The starting design is an 88-residue, three-helix minibinder against a DUF6457 domain-containing protein from Cellulomonas.

Target: MTDDPRRAPGADLPQWVDHITALLGVKRSRVDLDRLLDLSSEVAHGVARPAVPVTMFVAGLAAADLPADEVVALLDRVERAAVTWTAAGDDAPADGPA

Starting binder: KKKKKKKKKEIKEALKKMKENFKELIKKLEEAGNEELAEIVKAALDVIEDMLDDDDDDDDDDDDEEEIIKPGAINFVLIMAIKKVLKS

The predicted pose of the binder on its target:
């Protein structure tokens, strides 16, 4: 017996993305889902878990006006900001790495 | 000392703003007759509200990474796609 496909949106996220991009007339290639999941993880780790939806919301706003190749660059910048935030956000640990 | 608490408070306020933006998007989508998308945005809004509710004090529970990372990706896609539609 296969699992009942009342699937939670999280489990079928690629299918949901296929659906929403088709519904709104957005090219599927504009959405690199694996990259977005990776970036969300970087934000959760580097900034804070609640920052994830906010950061991705803002990135989505900015991405809407960009061609696809510039979206990639935008996401790289967001990732770098999250990484840098860790270094600065906690009273800049002067300890250095050893 | 209180730096982390102030950062959390600022993030929480940003989440509330995002919640309001989602509510506005839902209304616009329903007015445009796009009920399917409105329901999808409502699902994302439910996740955001759950995060605000769980942040009653200090939340930092277990690994709810999956419960936050996937909604992050969803927010990006939703907002990018919806903004494009609303601008057209």
């Amino acid at each position: 017996m296969t699992d009942d496909p009342r699937r939670a949106p999280g489990a079928d996220l690629p299918q949901w993305v296929d659906h929403i991009t088709a519904l709104l007339g957005v090219k599927r290639s504009r959405v690199d889902l694996d990259r977005l999941l990776d970036l969300s993880s970087e934000v959760a780790h580097g900034v804070a878990r609640p920052a994830v939806p906010v950061t991705m919301f803002v990135a989505g706003l900015a991405a809407a006006d960009l061609p696809a190749d510039e979206v990639v660059a935008l996401l790289d910048r967001v990732e770098r900001a999250a990484v840098t935030w860790t270094a600065a956000g906690d009273d800049a640990p002067a300890d250095g790495p050893a | 000392k209180k730096k982390k608490k102030k950062k959390k408070k600022e993030i929480k306020e940003a989440l509330k703003k995002m919640k309001e933006n989602f509510k506005e998007l839902i209304k616009k989508l329903e007015e445009a007759g796009n009920e399917e998308l409105a329901e999808i945005v409502k699902a994302a809004l439910d996740v955001i509200e759950d995060m605000l509710d769980d942040d009653d004090d200090d939340d930092d529970d277990d690994d709810d990474e999956e419960e936050i990372i996937k909604p992050g990706a969803i927010n990006f896609v939703l907002i990018m796609a919806i903004k494009k539609v609303l601008k057209s």

All structures and binding effects here come from computer modelling, not measurement.

The binder's third helix makes most of the contacts. Its F76 sits among target L36, M56, A59, G60, A63 and L75, while its I74, V77 and L78 gather around target W16. Helix 1 lies along target P50, P53, V54 and F57, and helix 2 adds a few hydrophobic contacts. Each mutant is built on, and compared with, the best design so far, which I'll call the incumbent.

## Mutant 1: I68W and K83T

I68W with K83T: a better binder, by prediction. In helix 3, position 68 keeps target R49 and trades V52 for P50 and P53. T83 still touches target A64 but gives up the lysine's salt bridge to D65 and its hold on L61. Aromatic rings pack well against prolines, which may outweigh those losses, though neither edit is tested alone. Both carry forward.

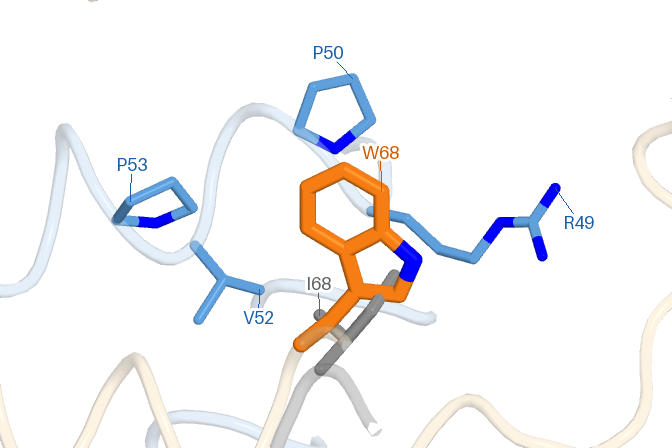
I68W, with the old side chain in gray, the new one in orange and target R49, P50, V52 and P53 in blue. Throughout, dashed lines are the polar contacts of just the one model drawn; the text goes by what most predictions agree on, which may be fewer bonds.

## Mutant 2: A73R and I74D

With A73R and I74D, affinity is estimated to be far below the incumbent's. These helix 3 positions normally meet hydrophobic partners: target L37 for A73, and L13 and W16 for I74. The mutant has no reliable pose to inspect, but the cost of burying charge here is a plausible cause. Neither edit is kept.

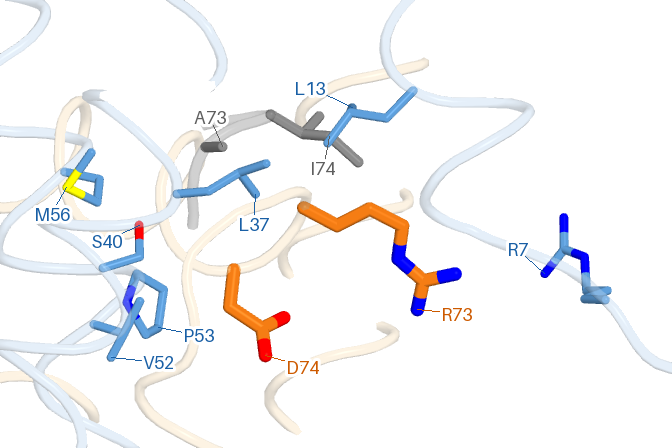
A73R and I74D laid onto the earlier design's pose, near target L13, L37, S40 and M56.

## Mutant 3: A81M

The A81M mutant is predicted to engage the target much less strongly than the incumbent. A81, late in helix 3, rests against target L24, and with methionine there the binder cannot be placed with confidence. The space probably suits only a small side chain, and alanine stays.

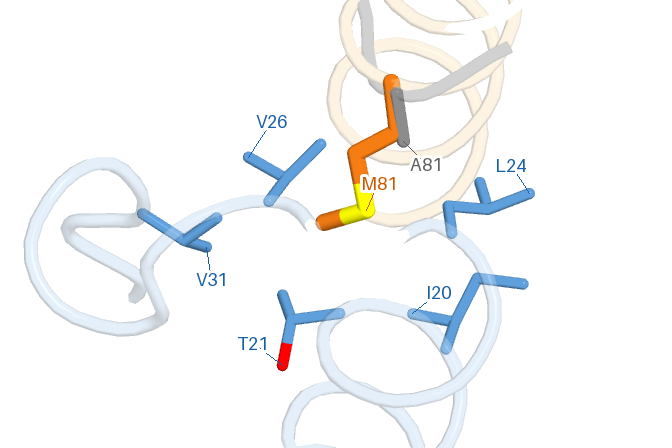
A81M beside target I20, L24, V26 and V31.

## Mutant 4: K70E and I74R

For K70E with I74R, we'd expect stronger binding than the incumbent's. In helix 3, E70 keeps the lysine's contact with target L13 and hydrogen-bonds to the backbone of G10. R74 retains the isoleucine's partners, target L13 and W16, and adds P9. Arginine's long stem can plausibly do hydrophobic work while its charge stays exposed.

Elsewhere, binder E65 gains a hydrogen bond to target H45, while some packing on target P50 and P53 is lost. The credit can't be divided, and both edits join the incumbent.

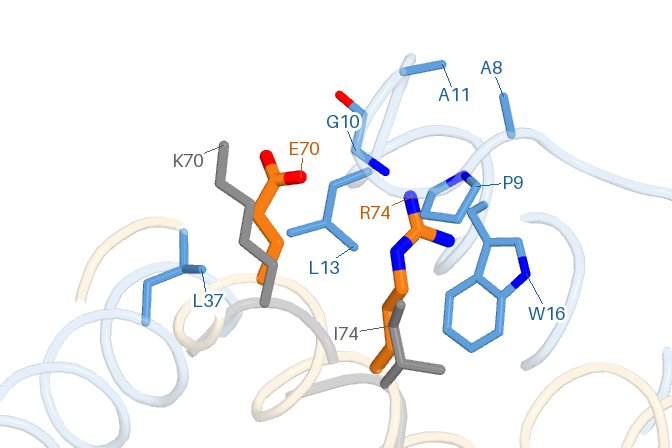
K70E and I74R with target P9, G10, L13 and W16.

## Mutant 5: K7L and I79N

K7L with I79N: a worse binder in the model. In helix 1, position 7 moves from target W85 to V47. In helix 3, N79 keeps the isoleucine's neighbors, target F57, G60 and L61, and adds a hydrogen bond to the F57 backbone. That bond may not repay putting an amide in a greasy spot, but either edit could be responsible. Both are dropped.

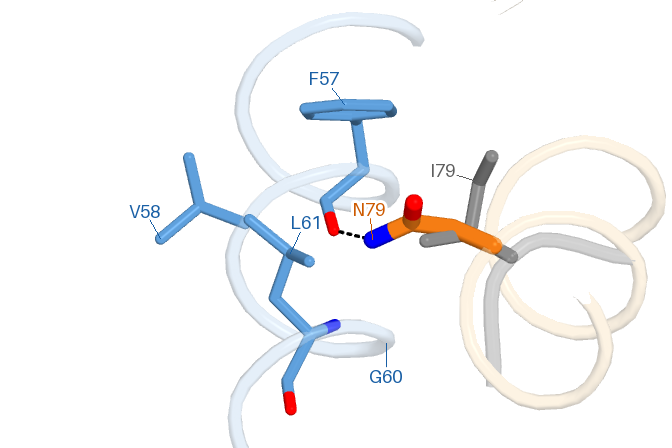
I79N against target F57, V58, G60 and L61.

## Mutant 6: V77I and I79N

The estimated affinity of the V77I and I79N mutant is far lower than the incumbent's. Binder V77 ordinarily fits among target W16, V17 and V31, and I79 covers F57, G60 and L61. No dependable complex emerges. Crowding at 77, polarity at 79 or both could explain it, and the incumbent stands.

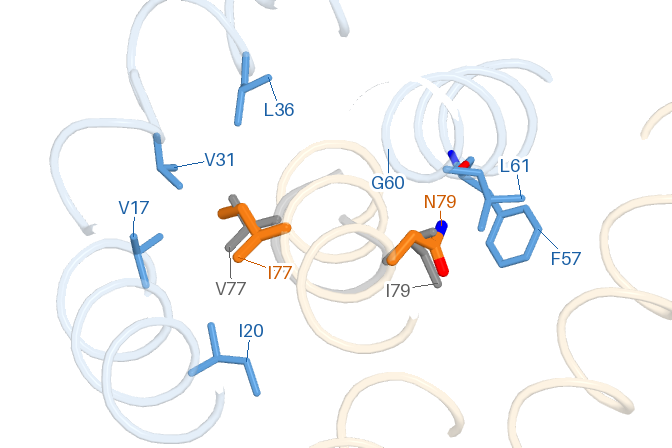
V77I and I79N with target V17, V31, F57 and L61.

## Mutant 7: K7Q and L78I

With K7Q and L78I, the binder is predicted to engage the target about as strongly as the incumbent. Q7 stays on target W85 and adds a hydrogen bond to the V47 backbone. In helix 3, L78 only grazes target W16 and I20, whereas I78 settles against W16. A few contacts disappear elsewhere, including binder A73 with target L37, so gains and losses may cancel. Neither edit is kept.

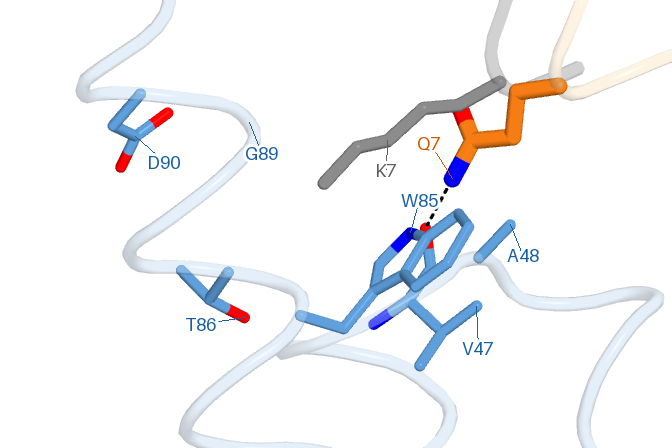
K7Q near target V47, A48 and W85.

## Mutant 8: I79N

For I79N alone, we'd expect much weaker binding than the incumbent's. The binder no longer has a convincing pose, which suggests that the patch formed by target F57, G60 and L61 needs a hydrophobic partner. This edit could account for mutant 6 by itself. The contacts don't explain why it does less harm alongside K7L. I79 stays.

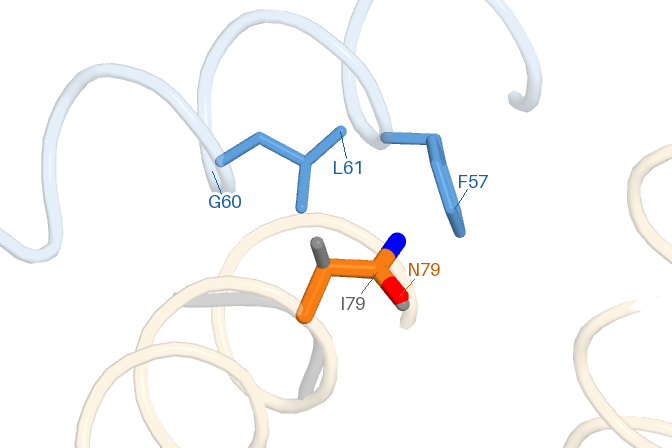
I79N facing target F57, G60 and L61.

## Mutant 9: I69V and F76E

I69V with F76E: a far worse binder, as computed. In the incumbent's helix 3, I69 lies on target L37, S40 and S41, and F76 fills the pocket around L36 and M56. The mutant's placement is uncertain. A carboxylate in that nonpolar pocket is the likelier culprit, although shortening position 69 may contribute. Both are discarded.

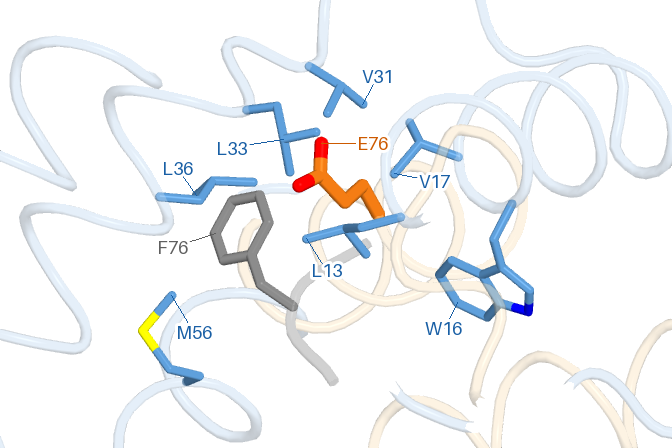
F76E laid onto the earlier design's pose, near target W16, V31, L36 and M56.

## Mutant 10: G72N and M80Q

Affinity with G72N and M80Q is estimated to fall far short of the incumbent's. In helix 3, G72 brushes target S40, V52 and M56, while M80 covers G60, A63 and A64. Asparagine may not fit where glycine does, and glutamine may be too polar for an alanine-rich surface. With no trustworthy pose, both ideas remain guesses. Neither edit carries forward.

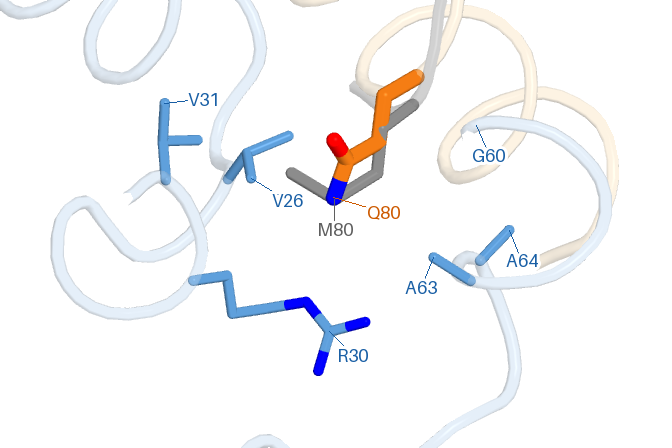
M80Q with target R30, G60, A63 and A64.

## Mutant 11: F22S

The F22S mutant is modelled as engaging the target far more weakly than the incumbent. F22, in helix 1, leans on target F57, and with serine there no clear binding mode is found. Losing the ring probably uncovers F57 and may also loosen the binder's own helical packing. F22 stays.

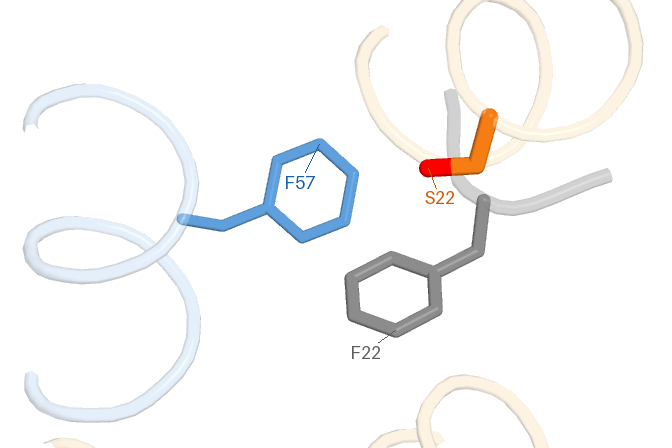
F22S next to target F57.

## Mutant 12: K3S and M80P

For K3S with M80P, we'd expect binding far weaker than the incumbent's. K3, in helix 1, has no lasting target contact, whereas M80 lies over target G60, A63 and A64. The mutant can't be positioned reliably. Proline is the main suspect, since it removes that long side chain and tends to break helices. Both edits are dropped.

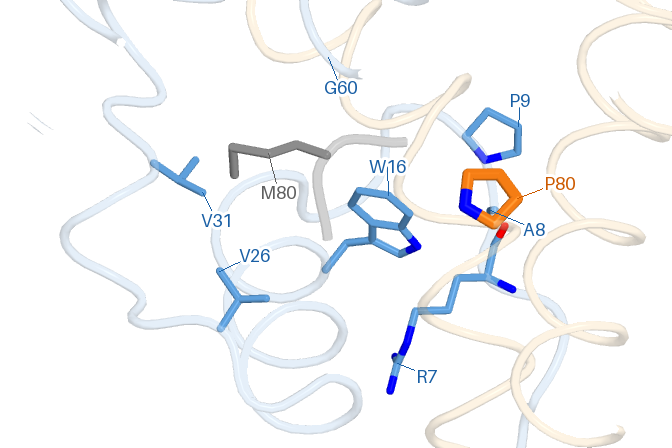
M80P laid onto the earlier design's pose, with target W16, V26, V31 and G60.

## Mutant 13: L52V and K84R

L52V with K84R: essentially no change in predicted binding. L52, in helix 2, only skims target P50, and valine makes no consistent contact. In helix 3, R84 lets go of target V26 and hydrogen-bonds to the A64 backbone, but like lysine it holds a positive charge near target R30. A new salt bridge from binder R74 to target D12 brings no evident net gain. The incumbent stands.

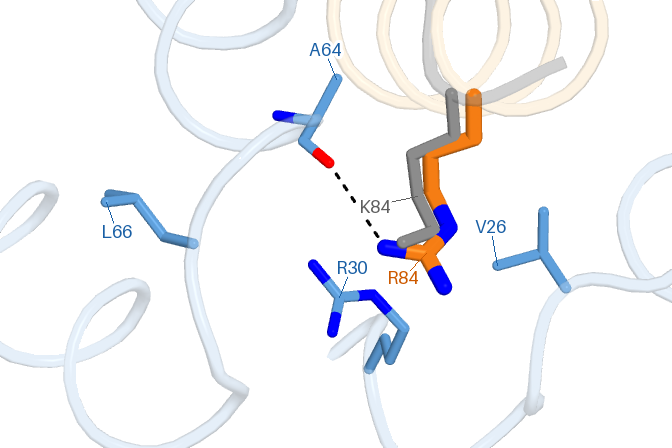
K84R among target V26, R30 and A64.

## Mutant 14: A73I

The A73I mutant's affinity is estimated to be higher than the incumbent's. Alanine touches target L36 and L37, and isoleucine keeps both while reaching L13. It seems to fill spare hydrophobic space, which would also fit the poor showing of mutant 2 with arginine here. Nearby, binder I69 loses target L37 and a backbone hydrogen bond to S40, while binder V77 gains target I20. A73I carries forward.

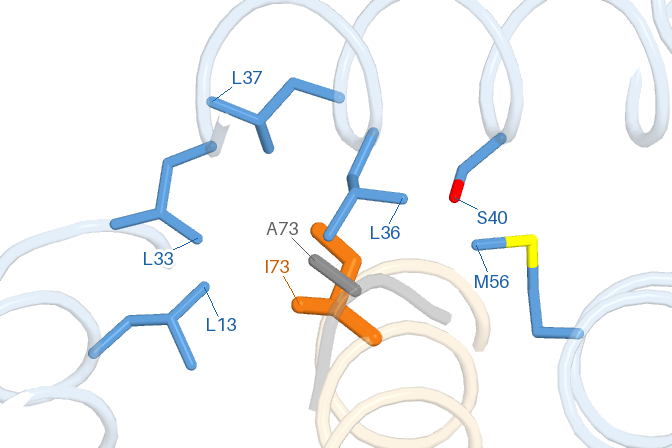
A73I with target L13, L36 and L37.

## Mutant 15: R74H and F76L

With R74H and F76L, the binder is predicted to hold the target much less strongly than the incumbent does. R74 normally lies along target L13 and W16, and F76 occupies the pocket around L36 and M56. The mutant yields no credible pose. Leucine may underfill the pocket, or histidine may lack arginine's flexible reach. Neither is kept.

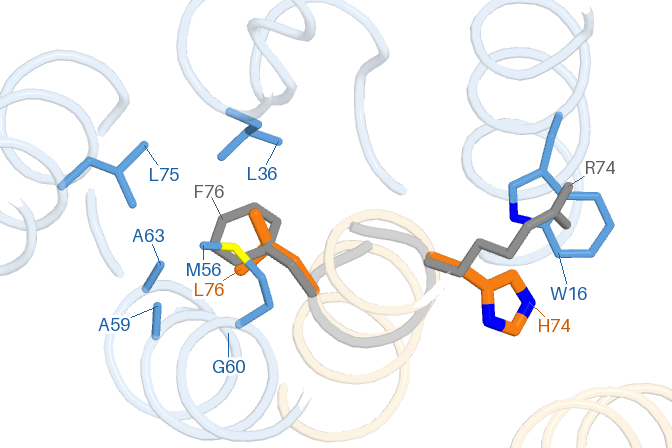
R74H and F76L with target W16, L36, M56 and A63.

## Mutant 16: D55L and N75F

For D55L with N75F, we'd expect tighter binding than the incumbent's. D55, in helix 2, has no stable target contact, but leucine reaches target P50. In helix 3, F75 packs against target P53, giving up the asparagine's hydrogen bond to that residue's backbone and its contact with F57. Binder M51 also regains target P53. Better nonpolar cover for the prolines is a reasonable explanation, though the edits' shares are unknown. Both are kept.

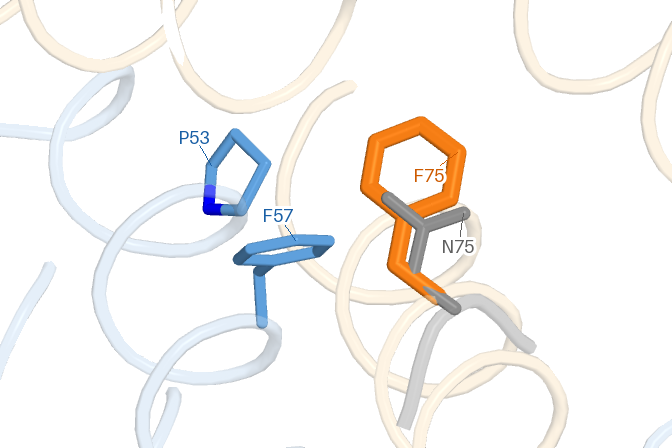
N75F beside target P53 and F57.

## Mutant 17: E65Q and L78Y

With E65Q and L78Y, estimated affinity is far below the incumbent's. E65, early in helix 3, hydrogen-bonds to target H45 and touches R49, while L78 nestles against W16 and I20. The modelled complex is too uncertain to read. Tyrosine may be too bulky at 78, though losing the charge near target R49 could matter too. Both edits are dropped.

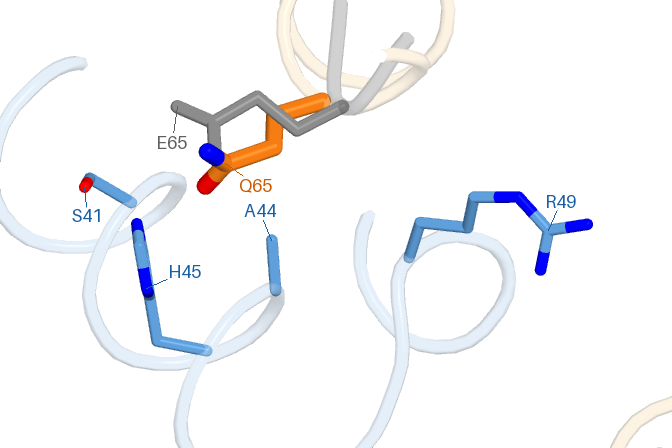
E65Q near target S41, A44, H45 and R49.

## The final design and what the target wants

The best design is mutant 16, which carries D55L, I68W, K70E, A73I, I74R, N75F and K83T. It is predicted to bind far better than the starting design, with a confidently modelled interface.

Final binder: KKKKKKKKKEIKEALKKMKENFKELIKKLEEAGNEELAEIVKAALDVIEDMLDDLDDDDDDDDDEEEWIEPGIRFFVLIMAITKVLKS

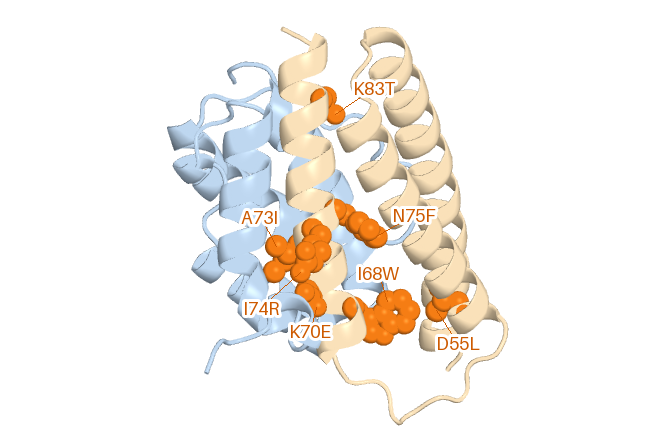
The final complex, with the target in pale blue, the binder in pale orange and side chains that differ from the start as orange spheres.

The predictions favor a largely hydrophobic helix 3 supported by helix 1. Single edits give the clearest evidence: binder I79 and F22 against target F57, a small A81 against L24, and a larger aliphatic I73 among L13, L36 and L37. Paired edits suggest, less firmly, keeping binder F76 in its pocket and M80 over target G60, A63 and A64.

They also favor nonpolar cover for target P50 and P53, here from binder L55, W68 and F75. Charge appears acceptable where a flexible side chain can reach the target backbone around P9 and G10, as binder R74 and E70 do.

The changes to avoid, by prediction, are polar replacements at binder 22 and 79 and bulk at 81. Charge at 73, a charged or smaller residue at 76, glutamine or proline at 80, and tyrosine at 78 also look risky, though each is seen only alongside another edit.